The starting design was a 67-residue minibinder modelled against a DUF4288 domain-containing protein from Periweissella. Nothing here was measured: every structure and every outcome is a prediction.

Target sequence: MHTYAITILNQTFIGDQPEPFFDVVTFLAELSENQTQDIVYLKKLATETQLMPNYDDGSGQMVTEKVAKILDVYELIDEVQFEGNPEVNSRQIVPAKPMDLDQFLATFYSDYVYEDDFKD

Starting design: SRKYPKIKLNLIPSPVAPPEINRILDERVQRKVNRLLDELDEDDELTVTQEILPDGTRIKTITIRYN

Backbone model:
């Protein structure tokens, strides 16, 4: 077991309509080598760590946050003590021009997306 | 009795943007901050910053340091 920083991309929906922003979130986890390669497990873990998974926006529509991609899995060299899966950083990104998920990835993460190494 | 973590708000005044979009972004950041305040200890640090990239992309960043 080692400590990893997991970076994910979340999309937010109001009803069935995607919002014009993307959230890039990093949280900590202790994982085995096999777990770092299990994208289904990583997405389940990412979903369980969401701080605002579903809520009513006051207009009667549900705001939902969905895990779209595992962007990076980075092993930390230093030992860090923590409980659960604490979030350490998040960035809400609003592109200058509206983008869908594929356009966002091609623009901001064109060089590397960790999950793509495990596509079948 | 619960104590709050130290909060640093490094909010750089943004250039003029559509007010509607700024309000939506601020609401979601505030919701996340409120959730984090329920989970952080008094020694933890929370920083909120925002920036606008040259192409007009807007980014709001929340950084947490656990102590």
């Amino acid at each position: 077991m080692h400590t990893y920083a997991i970076t994910i991309l979340n999309q937010t929906f109001i009803g069935d309509q995607p919002e014009p922003f993307f959230d890039v979130v990093t949280f900590l986890a202790e994982l085995s080598e096999n777990q770092t390669q299990d994208i289904v497990y990583l997405k389940k873990l990412a979903t369980e760590t969401q701080l605002m998974p579903n809520y009513d926006d006051g207009s009667g529509q549900m705001v939902t946050e969905k895990v779209a991609k595992i962007l990076d899995v980075y092993e930390l060299i230093d030992e860090v003590q923590f409980e659960g899966n604490p979030e350490v950083n998040s960035r809400q990104i609003v592109p200058a021009k509206p983008m869908d998920l594929d356009q966002f990835l091609a623009t901001f993460y064109s060089d590397y997306v960790y999950e793509d190494d495990f596509k079948d | 009795s619960r104590k709050y973590p130290k909060i640093k708000l490094n909010l750089i005044p943004s250039p003029v943007a559509p007010p509607e979009i700024n309000r939506i972004l601020d609401e979601r950041v505030q919701r996340k901050v409120n959730r984090l305040l329920d989970e952080l200890d008094e020694d933890d640090e929370l920083t909120v910053t925002q920036e606008i990239l040259p192409d007009g992309t807007r980014i709001k960043t929340i950084t947490i340091r656990y102590n």

The binder's second strand paired with a target strand, its R58, K60, I62 and I64 making backbone hydrogen bonds to target V94, Q92, S90 and V88, respectively. Its first helix supplied side chains, with L25 against target F21, R28 reaching target D23 and E65, and K32 forming a salt bridge with target E87. Below, residues belong to the binder unless marked as the target's.

The first variant, L25->Y/E39->W/I62->S, was a poorer predicted binder than the start. L25 had rested against target F21, Q92 and V94, whereas tyrosine only grazed target Q92, suggesting that the ring fitted badly. W39 found no stable partner, and S62 kept the strand pairing.

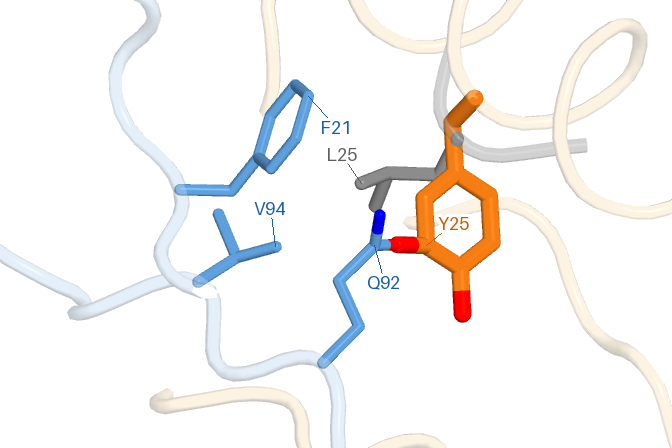
L25->Y beside target F21, Q92 and V94, with the old side chain gray, the new one orange and target residues blue. Each close-up shows one of several predicted models, with close polar atoms joined by dashes; the description keeps to bonds found in a majority of the models.

With D55->S/I62->E, predicted affinity was far lower. Position 55 stayed at the fringe of the interface. E62 hydrogen-bonded to target S90 but brought a negative charge near target E87, a plausible source of repulsion, and R28 lost its hydrogen bond to target Y55.

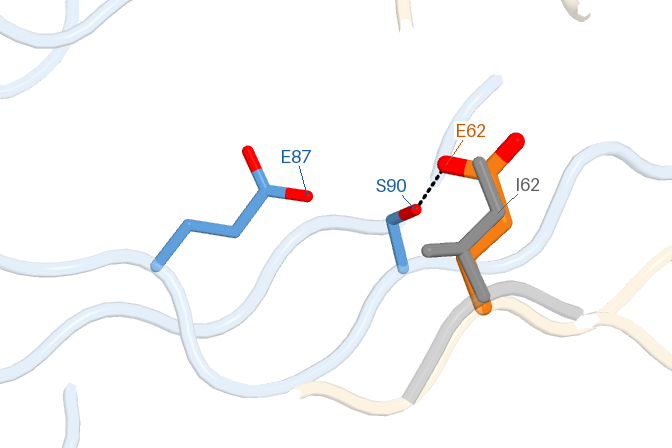
I62->E with target E87 and S90.

K32->T/T61->D lowered predicted affinity. The long lysine had lain along target L51 and M52 while bonding to target E87 and S90, and the short threonine kept only a faint touch on that glutamate. A new salt bridge between D61 and target R91 apparently did not compensate.

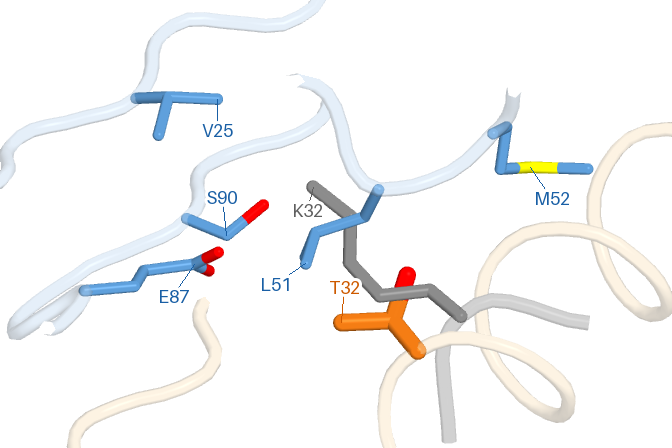
K32->T among target L51, M52, E87 and S90.

R31->E/R58->K left predicted affinity about the same. K58 preserved the bond to target V94, as expected of a backbone interaction. E31 stayed against target M52 but left target Y55, and R28 lost its links to target T12 and D23, with little net effect. The start remained the running best.

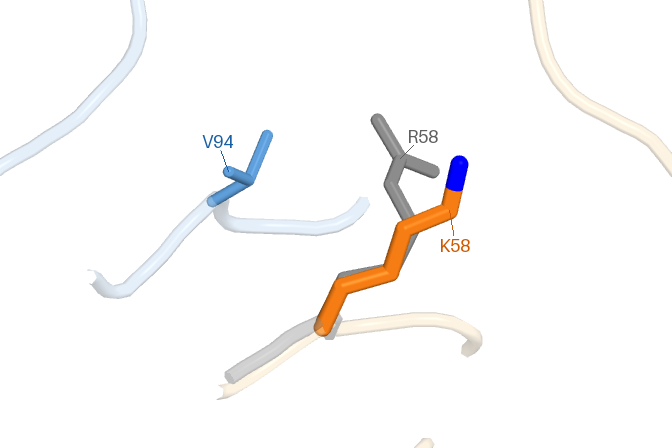
R58->K next to target V94.

T57->Y/T63->R gave a poorer predicted binder. Tyrosine extended to target M99 but gave up the threonine's hydrogen bond to the backbone of target A96, while R63 lost the one to target N89. Those short polar links may have been worth more than the added surface.

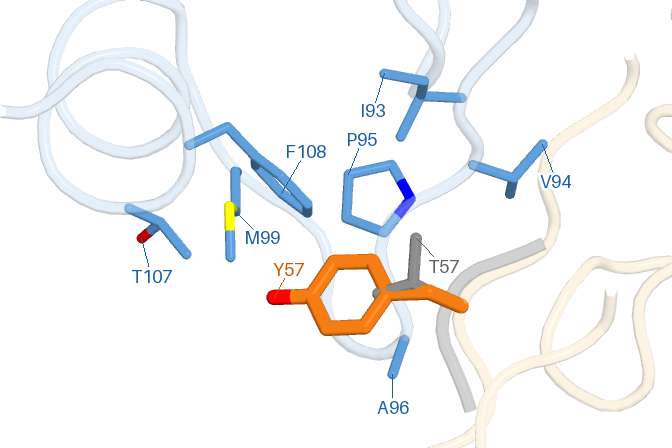
T57->Y amid target P95, A96, M99 and F108.

Predicted affinity for K32->L/I59->T/I62->V was much lower. Leucine retained contact with target L51 but, lacking a charged tip, could not bond to target E87 or S90. R28 also came away from target T12 and lost its bond to target Y55. T59 and V62 kept their predecessors' contacts, though either could have added to the decline.

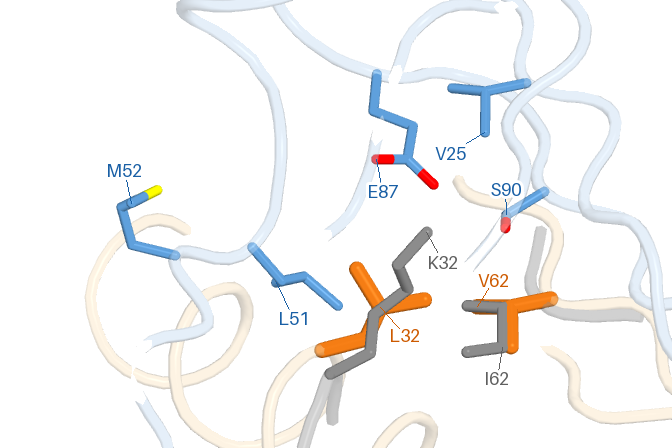
K32->L and I62->V with target L51, M52, E87 and S90.

The D55->A/I62->N variant was a poorer predicted binder. A55 remained peripheral, and N62 added hydrogen bonds to target N89 and S90. However, K32 lost its own bond to that serine and L25 left target F21, so the new bonds may have come at the expense of existing contacts.

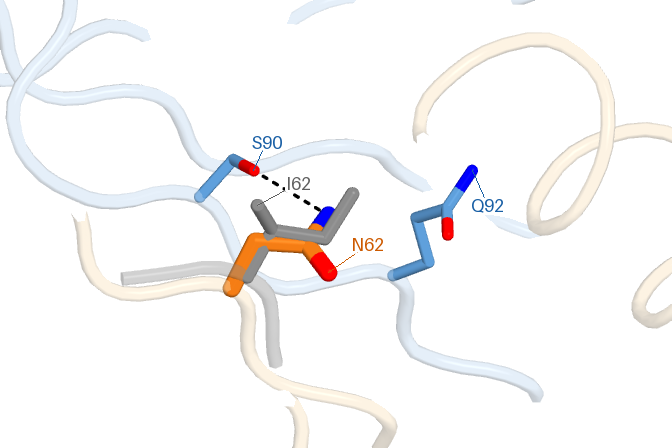
I62->N near target S90 and Q92.

For T57->G/I59->L/I62->M, predicted affinity was lower. With no side chain, G57 surrendered the packing against target P95 and F108 and the bond to target A96, while L59 lost touch with target I93. M62 maintained the strand pairing. L53 and D55 picked up target F108 and A96, seemingly without making up the difference.

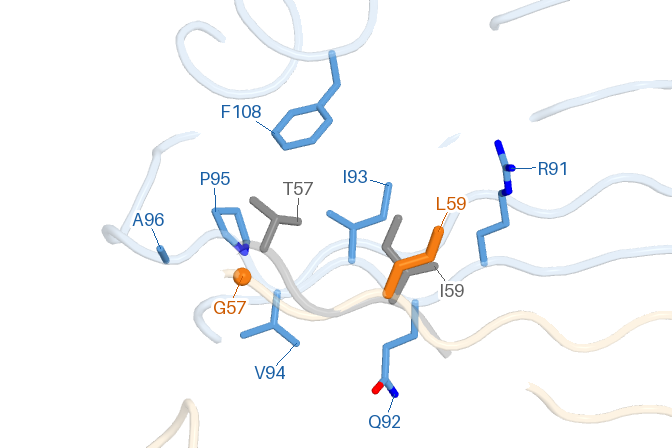
T57->G and I59->L along target R91, I93, P95, A96 and F108.

E39->Y/T57->F produced a far poorer predicted binder. Like tyrosine earlier, F57 lay against target P95, M99 and F108 without bonding to target A96, again pointing to a role for the threonine hydroxyl. Y39 only brushed the target, and the contacts do not explain why this drop was so large.

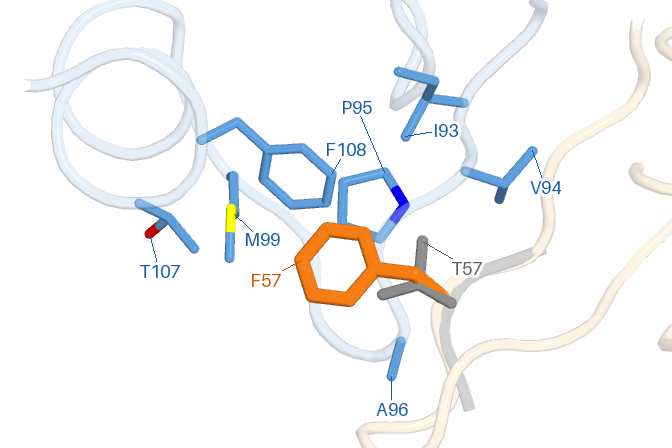
T57->F facing target P95, A96, M99 and F108.

V16->D/K32->E had lower predicted affinity. Position 16 made no lasting contact before or after. At position 32, charge reversal replaced the salt bridge to target E87 with a likely repulsion, although R35 took over as that glutamate's partner.

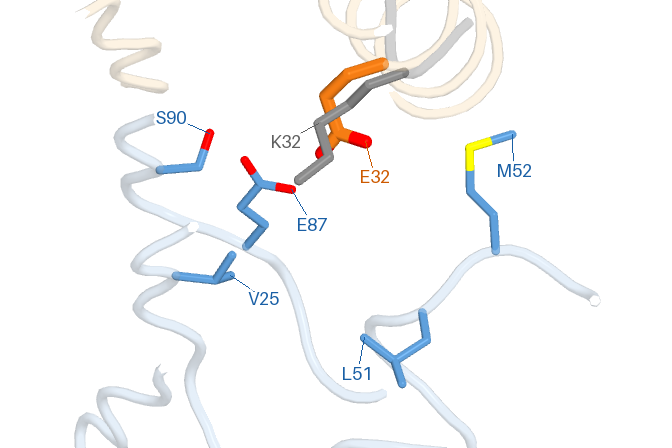
K32->E with target L51, M52, E87 and S90.

After S1->P/S14->N, predicted affinity was essentially unchanged. Both positions lay in loops that did not engage the target with either side chain, and the start was still the running best.

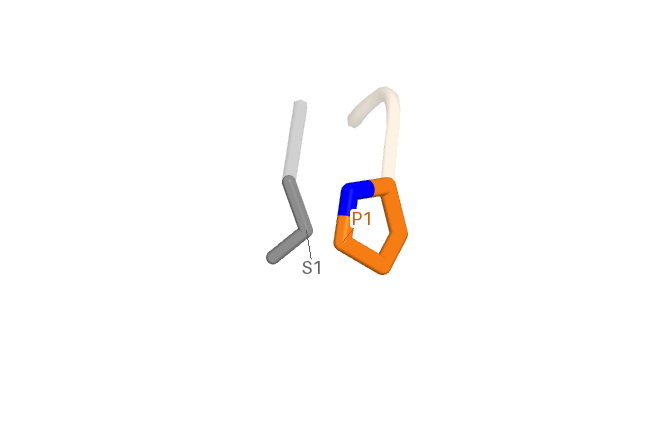
S1->P, with no target residue close enough to draw.

Y4->K/A17->V/K60->V was a better predicted binder and became the running best. V17 reached target V94, which alanine had not, and on the helix I21 and I24 settled against target P20 and F21. V60 kept the backbone bond to target Q92, while K4 stayed off the interface. Added nonpolar contact and valine's preference for strands are both plausible reasons, but the edits were not tested separately.

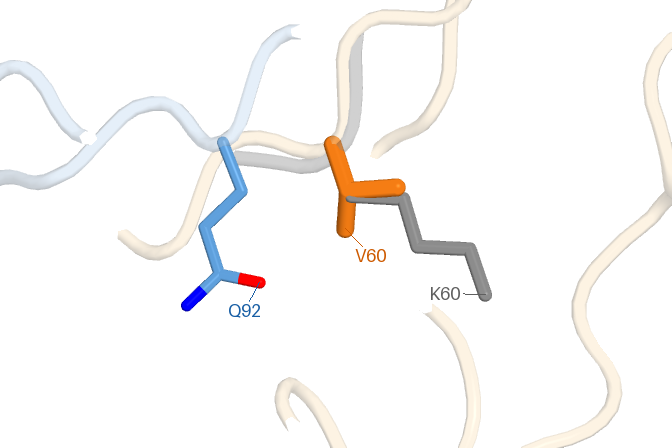
K60->V beside target Q92.

Built on that design, P15->G/E27->R/V60->R showed lower predicted affinity. R60 gained packing and a hydrogen bond with target Q92, but the recently formed contacts of V17, I21 and I24 all disappeared. R27 merely skimmed target D57. Exchanging rigid proline for flexible glycine may have loosened the loop leading into the helix.

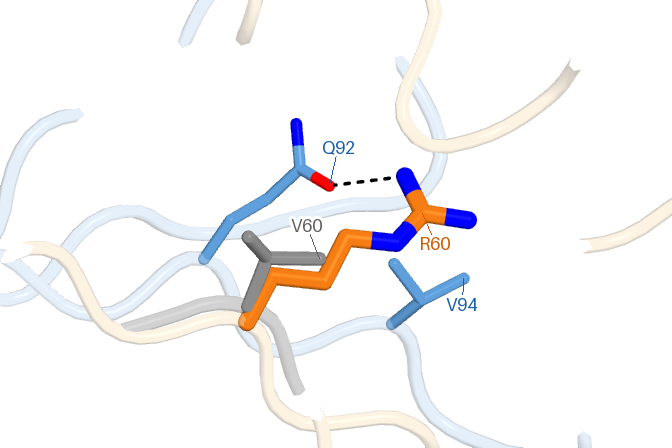
V60->R with target Q92 and V94.

Predicted affinity with I21->W/I59->H was higher, making this the running best. Tryptophan covered target E19 as well as target P20, and histidine lay against target R91 and I93, just as isoleucine had. L25 gained a backbone hydrogen bond to target Q92 and R28 a salt bridge to target E19, while V17 and I24 lost their packing. These mixed shifts singled out neither edit.

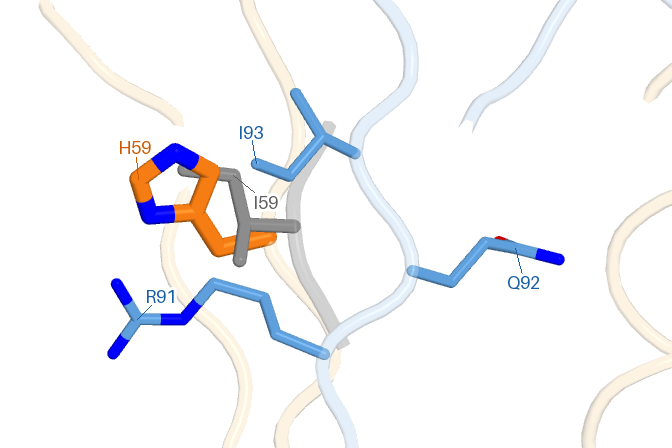
I59->H alongside target R91, Q92 and I93.

W21->I/L25->A yielded a better predicted binder and was carried forward, with H59 retained. Position 21 returned to isoleucine, contacting only target P20. Alanine gave up the leucine's contact with target V94 but kept target F21 and the backbone bond to target Q92. Meanwhile V17 regained target V94 and I24 regained target F21, so the smaller side chains may have made room for their neighbors.

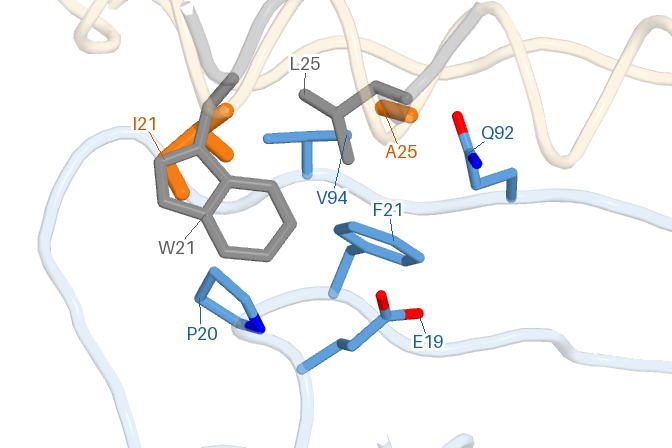
W21->I and L25->A among target E19, P20, F21, Q92 and V94.

L36->Y/T61->S roughly matched the running best in predicted affinity and was not kept. Tyrosine preserved the contact with target L51, reached target S90 and hydrogen-bonded to target E87. Serine lost the threonine's bond to target R91, and I64 no longer packed against target E87 and V88, so gains and losses may have cancelled.

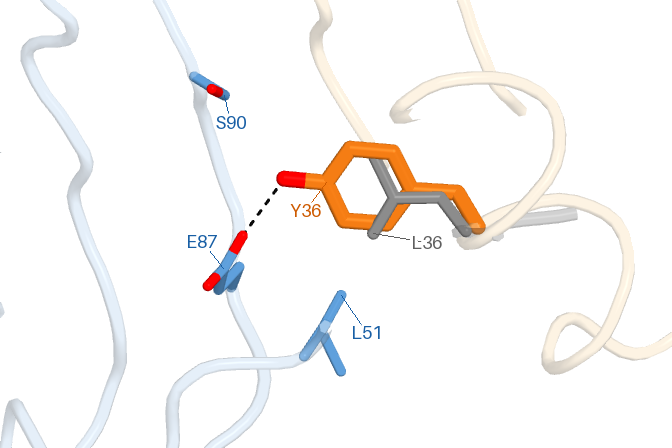
L36->Y near target L51, E87 and S90.

V16->A/I64->M made no appreciable difference to predicted affinity. Alanine largely withdrew from target A96, while methionine added target N89 to the isoleucine's contacts and preserved the backbone bond to target V88.

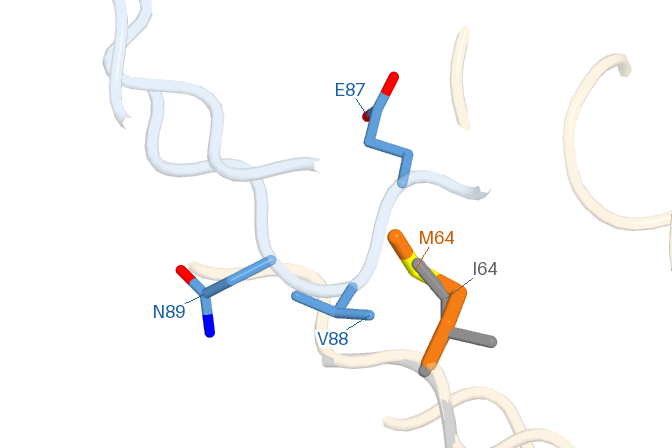
I64->M with target E87, V88 and N89.

The overall best was therefore the design reached with W21->I/L25->A. It differed from the start by Y4->K/A17->V/L25->A/I59->H/K60->V and was a far better predicted binder, with a confidently modelled interface.

Final design: SRKKPKIKLNLIPSPVVPPEINRIADERVQRKVNRLLDELDEDDELTVTQEILPDGTRHVTITIRYN

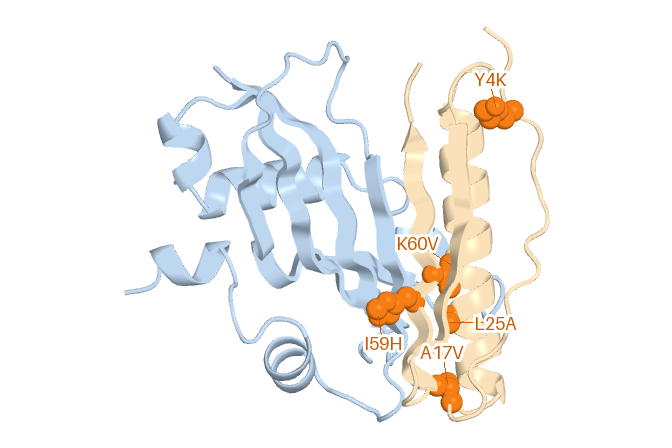
The whole final complex, with the target pale blue, the binder pale orange and the side chains that differ from the start as orange spheres.

Against this target, the predictions favored a binder strand paired through positions 58, 60, 62 and 64 with the target stretch from V88 to V94. Along it, they favored small hydroxyl-bearing threonines at 57, 61 and 63, bonded to target A96, R91 and N89, together with histidine at 59, valine at 60 and isoleucine at 62. On the helix, they favored long, positive side chains: K32 for target E87 and S90, and R28 for target E19 and D57. Modest nonpolar residues at 17, 21 and 24, with a small one at 25, suited the patch formed by target P20, F21 and V94.

The predictions disfavored negative charge at 32 or 62 near target E87, a bulky ring at 25, and an aromatic residue or glycine at 57. Every variant that replaced K32, T57 or I62 was a poorer predicted binder, even when it added hydrogen bonds. Because edits always came in groups, these preferences are inferences, strongest where several variants agreed.